User: The target is a DsbE family thiol:disulfide interchange protein from Aeromonas.

Target sequence: LKGVPFVLNVWASWCPNCRAEHPLLAELAGTVPLYGLNYRDKGEAARAWLELAGNPYRAVLADPDGRLALELGVYGTPETYLFDADGTLLTRHTGELTKEVWQRQFAPLLA

Starting antibody Fv: VH: QVQLQQSGPELVRPGASVKMSCKASGYRFTKDYMHWVKQRPGQALEWIGMIDPLNDEITLNQKFRGKATLNVDKSSNTAYMQLSSLTSEDSAVYYCARLTLEEAYWGQGTTLTVSS VL: DIQMTQSPASLSASVGETVTITCRASENIYELLTWYQQKQGKSPQLLVYNADYLAEGVPSRFSGSGSGTQFSLKINSLQPEDFGGYFCQHHGNFPPTFGGGTKLEVK

The two are predicted to dock like this:
Amino acid sequence: LKGVPFVLNVWASWCPNCRAEHPLLAELAGTVPLYGLNYRDKGEAARAWLELAGNPYRAVLADPDGRLALELGVYGTPETYLFDADGTLLTRHTGELTKEVWQRQFAPLLA
Amino acid sequence: QVQLQQSGPELVRPGASVKMSCKASGYRFTKDYMHWVKQRPGQALEWIGMIDPLNDEITLNQKFRGKATLNVDKSSNTAYMQLSSLTSEDSAVYYCARLTLEEAYWGQGTTLTVSS
Amino acid sequence: DIQMTQSPASLSASVGETVTITCRASENIYELLTWYQQKQGKSPQLLVYNADYLAEGVPSRFSGSGSGTQFSLKINSLQPEDFGGYFCQHHGNFPPTFGGGTKLEVK
Repeated sequence: LKGVPFVLNVWASWCPNCRAEHPLLAELAGTVPLYGLNYRDKGEAARAWLELAGNPYRAVLADPDGRLALELGVYGTPETYLFDADGTLLTRHTGELTKEVWQRQFAPLLA
Repeated sequence: QVQLQQSGPELVRPGASVKMSCKASGYRFTKDYMHWVKQRPGQALEWIGMIDPLNDEITLNQKFRGKATLNVDKSSNTAYMQLSSLTSEDSAVYYCARLTLEEAYWGQGTTLTVSS
Repeated sequence: DIQMTQSPASLSASVGETVTITCRASENIYELLTWYQQKQGKSPQLLVYNADYLAEGVPSRFSGSGSGTQFSLKINSLQPEDFGGYFCQHHGNFPPTFGGGTKLEVK
């Protein structure tokens, strides 16, 4: 996950706001490396959702026991994290990611 | 060990403002959001809002817009909340808390009494 | 805002009894419900997260259950230290809201 800036999105198939932001994630996947952290989800349910809606992630890390989310300090789903090439956290957002949030908080750090 | 040490009790008059503090230790301050919660006797606890110490982004309960202002000072690992235009309805215990999906650490609370 | 309705508001029980406290959400919150214990004059302490996972150090006599809009906290074989306040909280969206609380008193 290091070597270039990347985005990590914490999501679950049962999470309505995660589903609501999915179209934006699909747009962003073409412009920045995007990875998913699948929080306390059933693998079959997660795969079914991504098959239905499209998979925007380069890879999805399973977190069925929530240990990775705990280490990140996740408060809720969805959350979106931007890391630089060295793996340093640059910024994050809790809740549905919107184009306005992306342009204000994330896009300037990728320039 | 995570500790959140809040400032002491406040007795203030209606119409005034108060600023209370929450000093964090035992973890990297910018790792997690700092939440603020109001507790009045006989009423449900109310979430006031949270601030992200990493980027200063605030998410505030609409009920507390214009009432509460949240800030952090990263150099002292301290979060602040200011309450303005105080009325008797603002008399409560106020908590700061470090909340994640799976953990919760609460400060000891700051009692605010608004008395004429 | 999602409304959390907690019942009962108060409950009297004896040591050794089993009690159940419920919370209902006005909208689907899936499993995003937390239970807290709060002793008089103290800050809340985490008991259960994600509806049914016990927090570290919480005795196994506590259990949470439910999903969607209906949730329960069960305390088997009450101990003297279990008397006090209990609250649920959802974090399914913003703002998170709390149940009205249950005061568990010794009979």

Model: All structures and binding outcomes here are computed predictions, with nothing measured experimentally.

User: Numbering sequentially along the heavy chain (HC) and light chain (LC), does LC Pro96Met undermine what the starting design does well?

Model: Yes, it is predicted to weaken binding. In CDR-L3, proline only grazes target Tyr75. Methionine packs against that ring, as does LC His91, but LC Phe94 loses contact with it. The longer side chain may disturb its neighbors, so the starting design remains the incumbent.

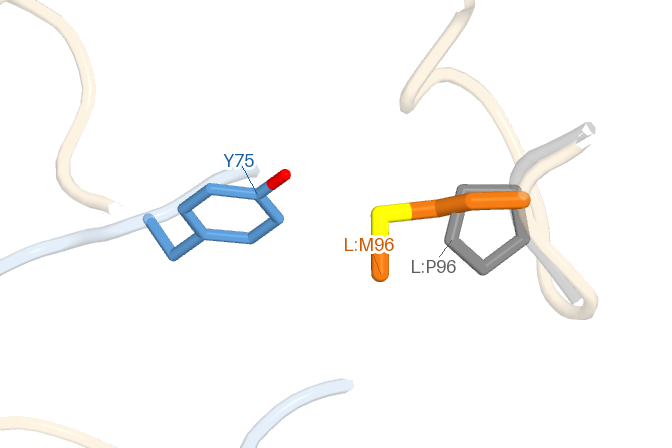
LC Pro96Met beside target Tyr75, with the old side chain gray, the new one orange and target residues blue. Each close-up shows one of several predicted models, with close polar atoms joined by dashes; the text goes by what most predictions agree on, which may be fewer bonds.

User: With LC Tyr53Asp, would the complex be more or less stable?

Model: About equally stable, by prediction. This CDR-L2 tyrosine packs against target Arg40 and hydrogen-bonds to it, while aspartate forms a salt bridge instead. The exchange appears even, and tyrosine stays.

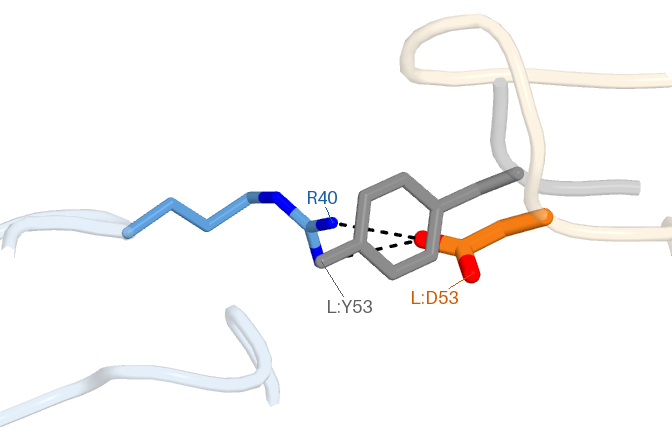
LC Tyr53Asp with target Arg40.

User: Could HC His35Lys give a tighter hold?

Model: No, the predicted hold is far looser. The CDR-H1 histidine rests against target Tyr75, whereas the lysine candidate cannot be placed reliably on the target. Burying a charge may be the problem, though no dependable contacts show this. Histidine stays.

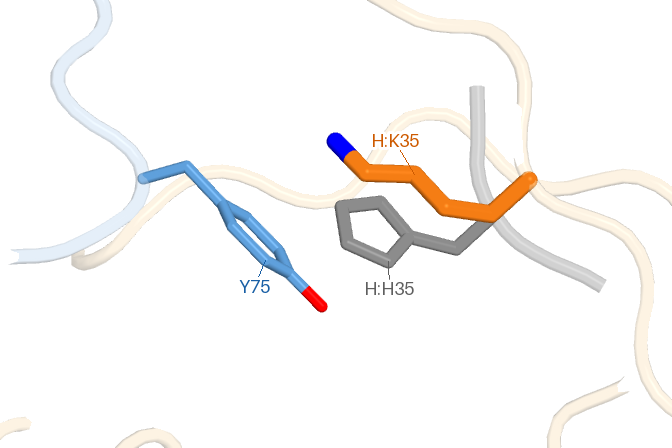
HC His35Lys with target Tyr75.

User: How should LC Tyr30Arg rank against the incumbent?

Model: Above it in predicted binding, so it becomes the incumbent. In CDR-L1, tyrosine lies against target Trp14 and Pro16. Arginine gives up Pro16 but keeps Trp14 and hydrogen-bonds to the target's Arg40 backbone. HC Tyr33 also gains hydrogen bonds to target Glu79 and Arg92, while HC Thr30, Lys31 and Thr100 lose contacts, so the benefit may partly reflect a shifted pose.

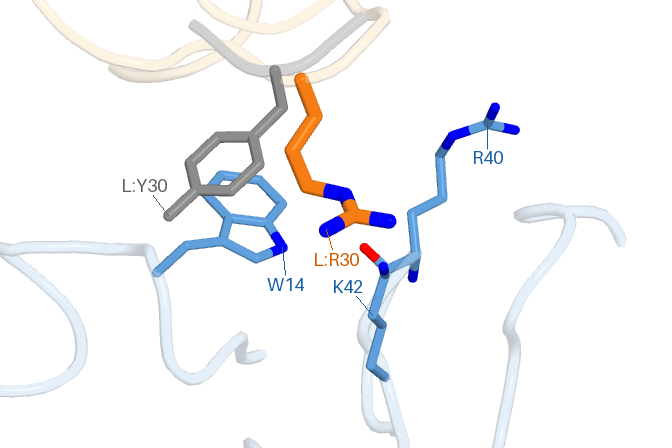
LC Tyr30Arg with target Trp14, Arg40 and Lys42, the old binder overlaid on the new pose.

User: Does HC Glu57Gln undermine the incumbent's strengths?

Model: Yes, predicted binding falls. In CDR-H2, glutamate packs against target His93 and hydrogen-bonds to it and to the Thr94 backbone. Glutamine bonds to target His93 and Gln105, but loses the packing and the backbone bond. The carboxylate seems the better acceptor here, and it stays.

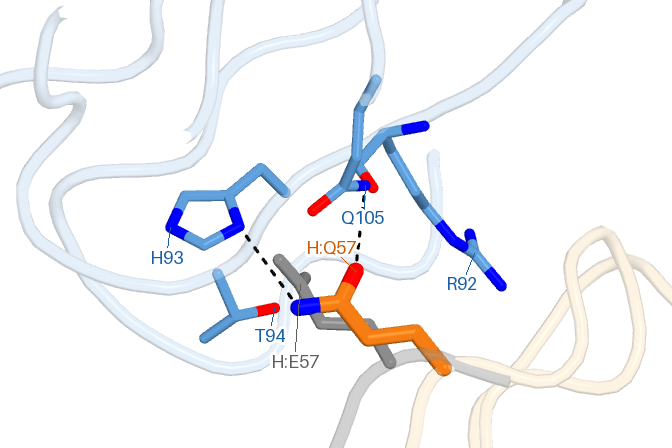
HC Glu57Gln with target Arg92, His93, Thr94 and Gln105.

User: Would LC Leu32Tyr make the complex more or less stable?

Model: Less stable, as modelled. This CDR-L1 leucine touches target Trp14 and Tyr39. Tyrosine keeps Trp14 and hydrogen-bonds to target Thr77, but loses Tyr39, while HC Tyr33 loses its bonds to target Glu79 and Arg92. The ring's bulk may shift the binder, so leucine remains.

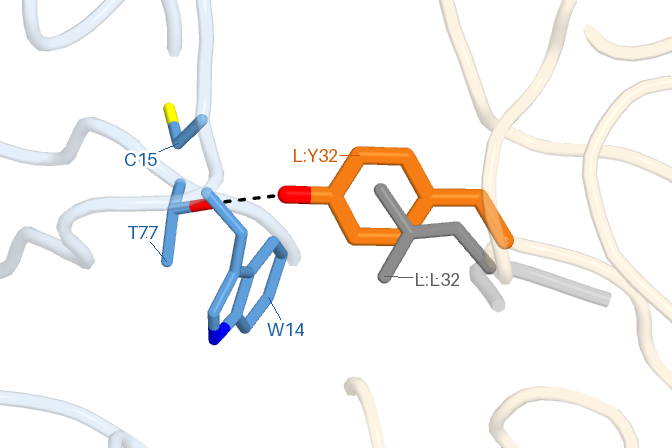
LC Leu32Tyr with target Trp14, Cys15 and Thr77, the old binder overlaid on the new pose.

User: Could HC Glu57Leu tighten the hold?

Model: No, a looser hold is expected. Leucine leans on target Gln105 but cannot make glutamate's hydrogen bonds to His93 and Thr94. HC Tyr33 again loses its bonds to target Glu79 and Arg92. Nonpolar contact seems a poor substitute here, and the incumbent stands.

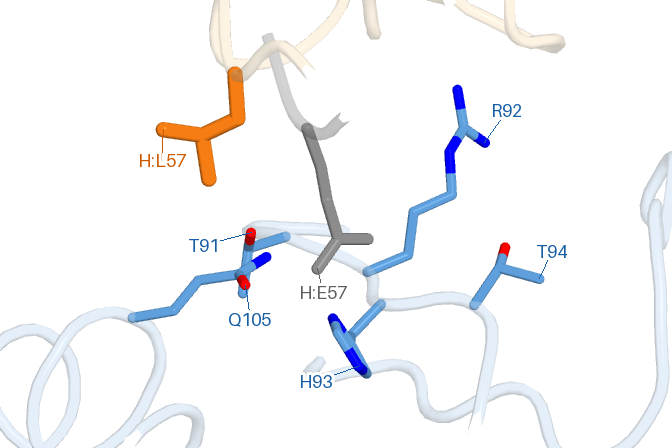
HC Glu57Leu with target Thr91, Arg92, His93, Thr94 and Gln105.

User: Where should HC Tyr33Arg rank?

Model: Above the incumbent in predicted binding, and it is carried forward. The CDR-H1 tyrosine packs against target Tyr75, Glu79 and Arg92, hydrogen-bonding to Glu79, Arg92 and Thr94. Arginine keeps the Thr94 bond and Arg92 packing, reaches the Gly73 backbone and forms a salt bridge with Glu79. Those gains apparently outweigh losing Tyr75 and approaching the positive charge of Arg92.

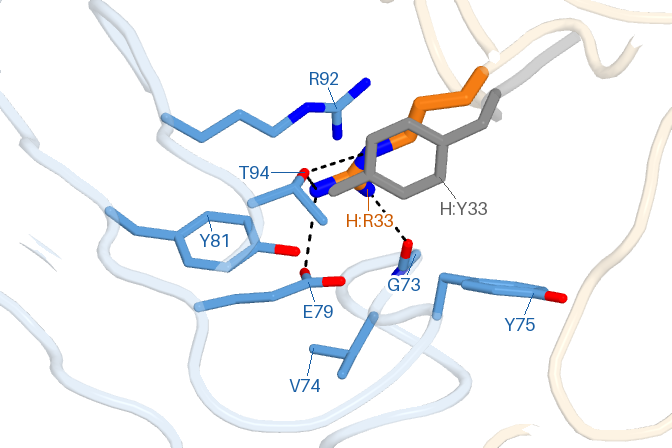
HC Tyr33Arg with target Gly73, Tyr75, Glu79, Arg92 and Thr94.

User: Does HC Glu57Ser undermine what the incumbent does well?

Model: Yes, and the predicted loss is large. Glutamate now bonds to target His93, Gln105 and the Thr94 backbone, while serine merely brushes Gln105. HC Leu101 also slips off target Ala69 and Leu70. Serine is probably too short for these partners, so glutamate stays.

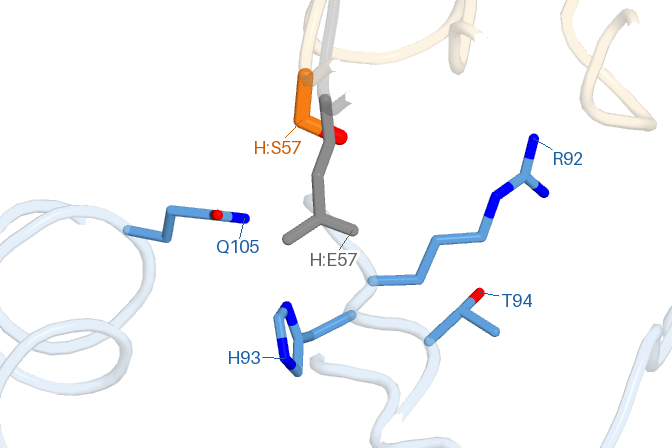
HC Glu57Ser with target Arg92, His93, Thr94 and Gln105.

User: Would the complex be more or less stable with HC His35Tyr?

Model: Its computed stability is about the same. Tyrosine only skims target Tyr75, where histidine packs. LC Gln89 gains a hydrogen bond to Tyr75, while LC Phe94 loses contact with it. A neutral ring seems tolerable where lysine is not, but histidine is retained.

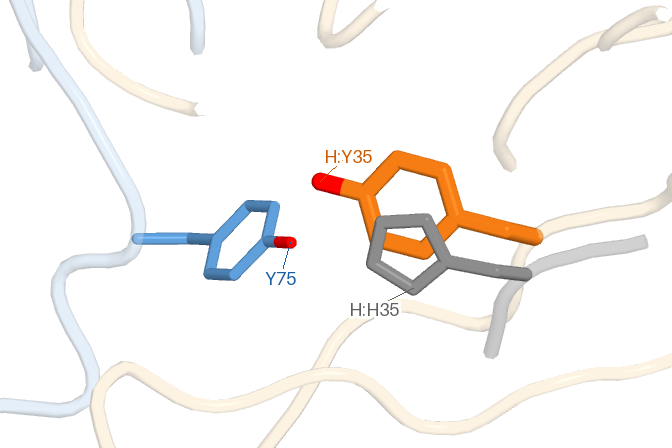
HC His35Tyr with target Tyr75.

User: Could HC Arg33Asn give a tighter hold?

Model: No, the modelled hold is looser. Asparagine keeps the hydrogen bond to target Thr94 but loses the Glu79 salt bridge, Gly73 backbone bond and Arg92 packing. Arginine's reach and charge appear worth the repulsion from Arg92, and it remains.

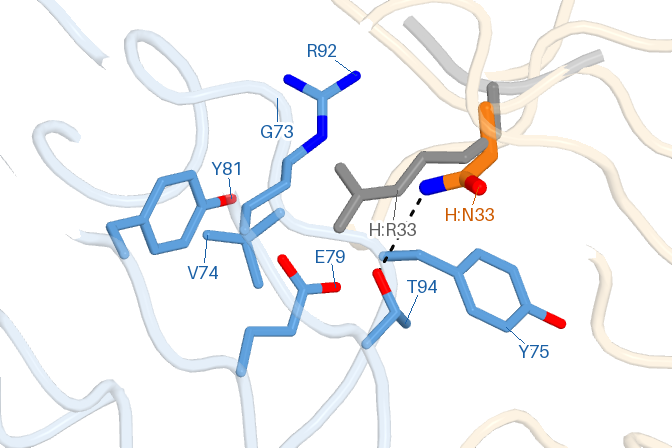
HC Arg33Asn with target Gly73, Glu79, Arg92 and Thr94.

User: How should LC Phe94Tyr rank?

Model: Above the incumbent in predicted binding, so it takes over. Both rings pack from CDR-L3 against target Tyr75 and Thr94. Tyrosine also touches target Gly76 and Thr77, and hydrogen-bonds to Glu79 and the Gly76 backbone. Its hydroxyl plausibly adds polar contacts without sacrificing the aromatic fit.

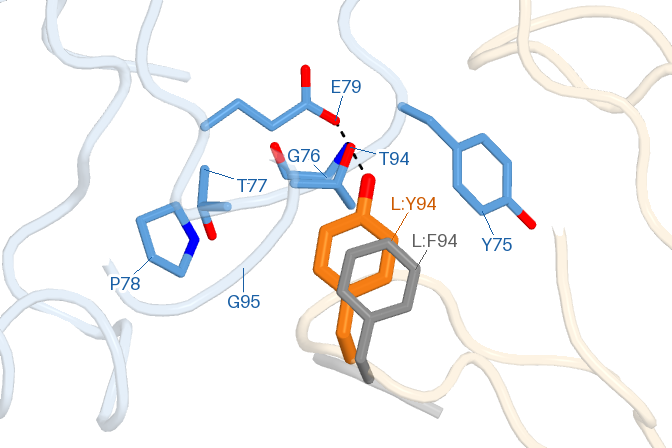
LC Phe94Tyr with target Tyr75, Gly76, Thr77, Glu79 and Thr94.

User: Does LC Leu32Phe undermine the incumbent's binding?

Model: Yes, according to the prediction. Leucine now touches target Trp14, Tyr39 and Arg40. Phenylalanine loses Arg40, and nearby LC Arg30 loses its bond to that residue's backbone. As with tyrosine, a ring may be too bulky, so leucine stays.

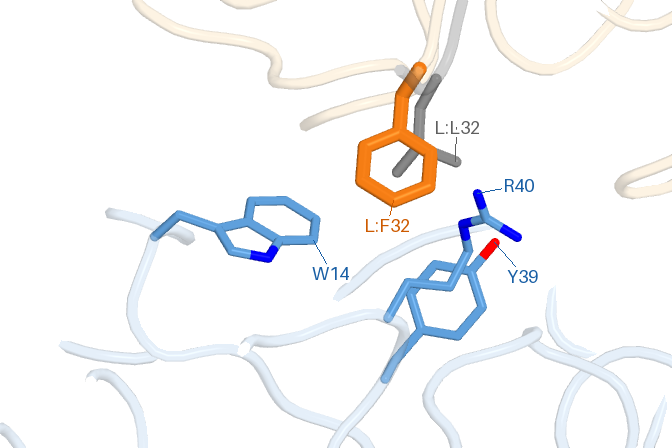
LC Leu32Phe with target Trp14, Tyr39 and Arg40.

User: Would LC Gly92Phe leave the complex more or less stable?

Model: More stable in the prediction, making this candidate the incumbent. The CDR-L3 glycine offers only a backbone hydrogen bond to target Thr77. Phenylalanine exchanges that for packing against target Trp14 and Pro16. Covering this nonpolar patch probably outweighs the lost bond and LC Leu32's lost contact with target Tyr39.

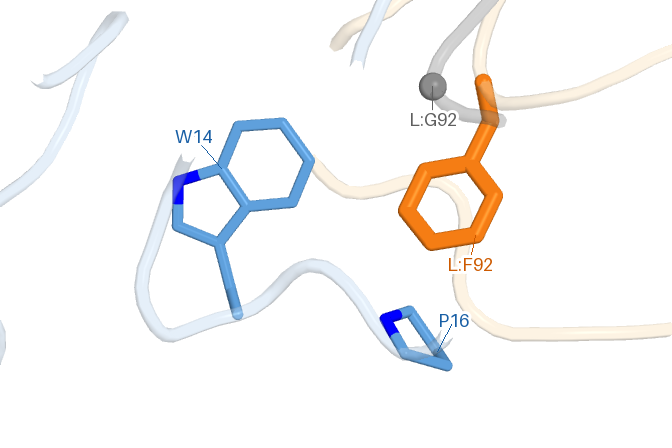
LC Gly92Phe with target Trp14 and Pro16.

User: Could HC Thr59Glu tighten the hold?

Model: No, it is predicted to loosen it. The CDR-H2 threonine lightly touches target Thr94, and glutamate finds no lasting partner. So small a contact change does not explain the decline. Threonine stays.

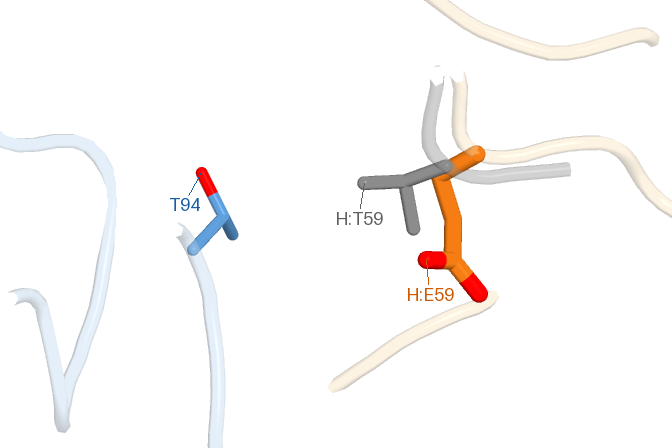
HC Thr59Glu with target Thr94.

User: Which design is best overall?

Model: The one carrying HC Tyr33Arg with LC Tyr30Arg/Gly92Phe/Phe94Tyr. Its predicted binding is far better than the starting design's, and its interface is modelled with confidence.

Final sequences: VH: QVQLQQSGPELVRPGASVKMSCKASGYRFTKDRMHWVKQRPGQALEWIGMIDPLNDEITLNQKFRGKATLNVDKSSNTAYMQLSSLTSEDSAVYYCARLTLEEAYWGQGTTLTVSS VL: DIQMTQSPASLSASVGETVTITCRASENIRELLTWYQQKQGKSPQLLVYNADYLAEGVPSRFSGSGSGTQFSLKINSLQPEDFGGYFCQHHFNYPPTFGGGTKLEVK

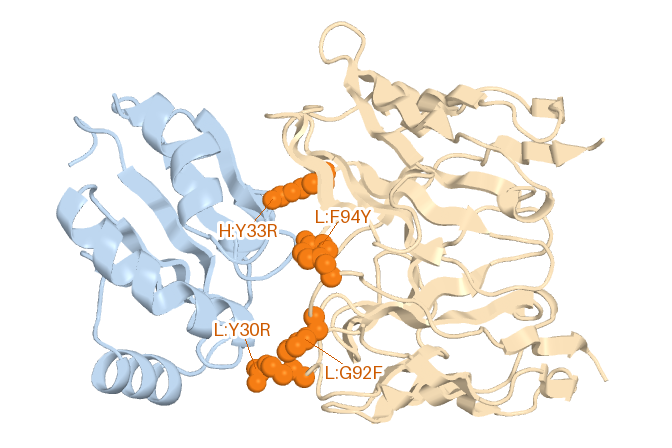
The final complex, with the target pale blue, the binder pale orange and side chains that differ from the start as orange spheres.

User: What does this target want from a binder?

Model: The predictions favor long, charged side chains along the target strands bearing Glu79 and Arg92 to Thr94. HC Arg33 pairs with Glu79, HC Asp52 pairs with Arg92, and HC Glu57 hydrogen-bonds to His93, Thr94 and nearby Gln105.

Around target Tyr75 they favor rings and nonpolar packing, supplied by HC His35, Leu99 and Leu101 and LC His91 and Tyr94. LC Tyr94 keeps its packing in the final model, though its hydrogen bonds do not persist. At target Trp14 they favor an aromatic at LC 92 that also covers Pro16, a compact leucine at LC 32, and an arginine at LC 30 that reaches the Arg40 backbone.

They disfavor losing the carboxylate at HC 57, a short neutral side chain at HC 33, lysine at HC 35, aromatic rings at LC 32, methionine at LC 96 and glutamate at HC 59.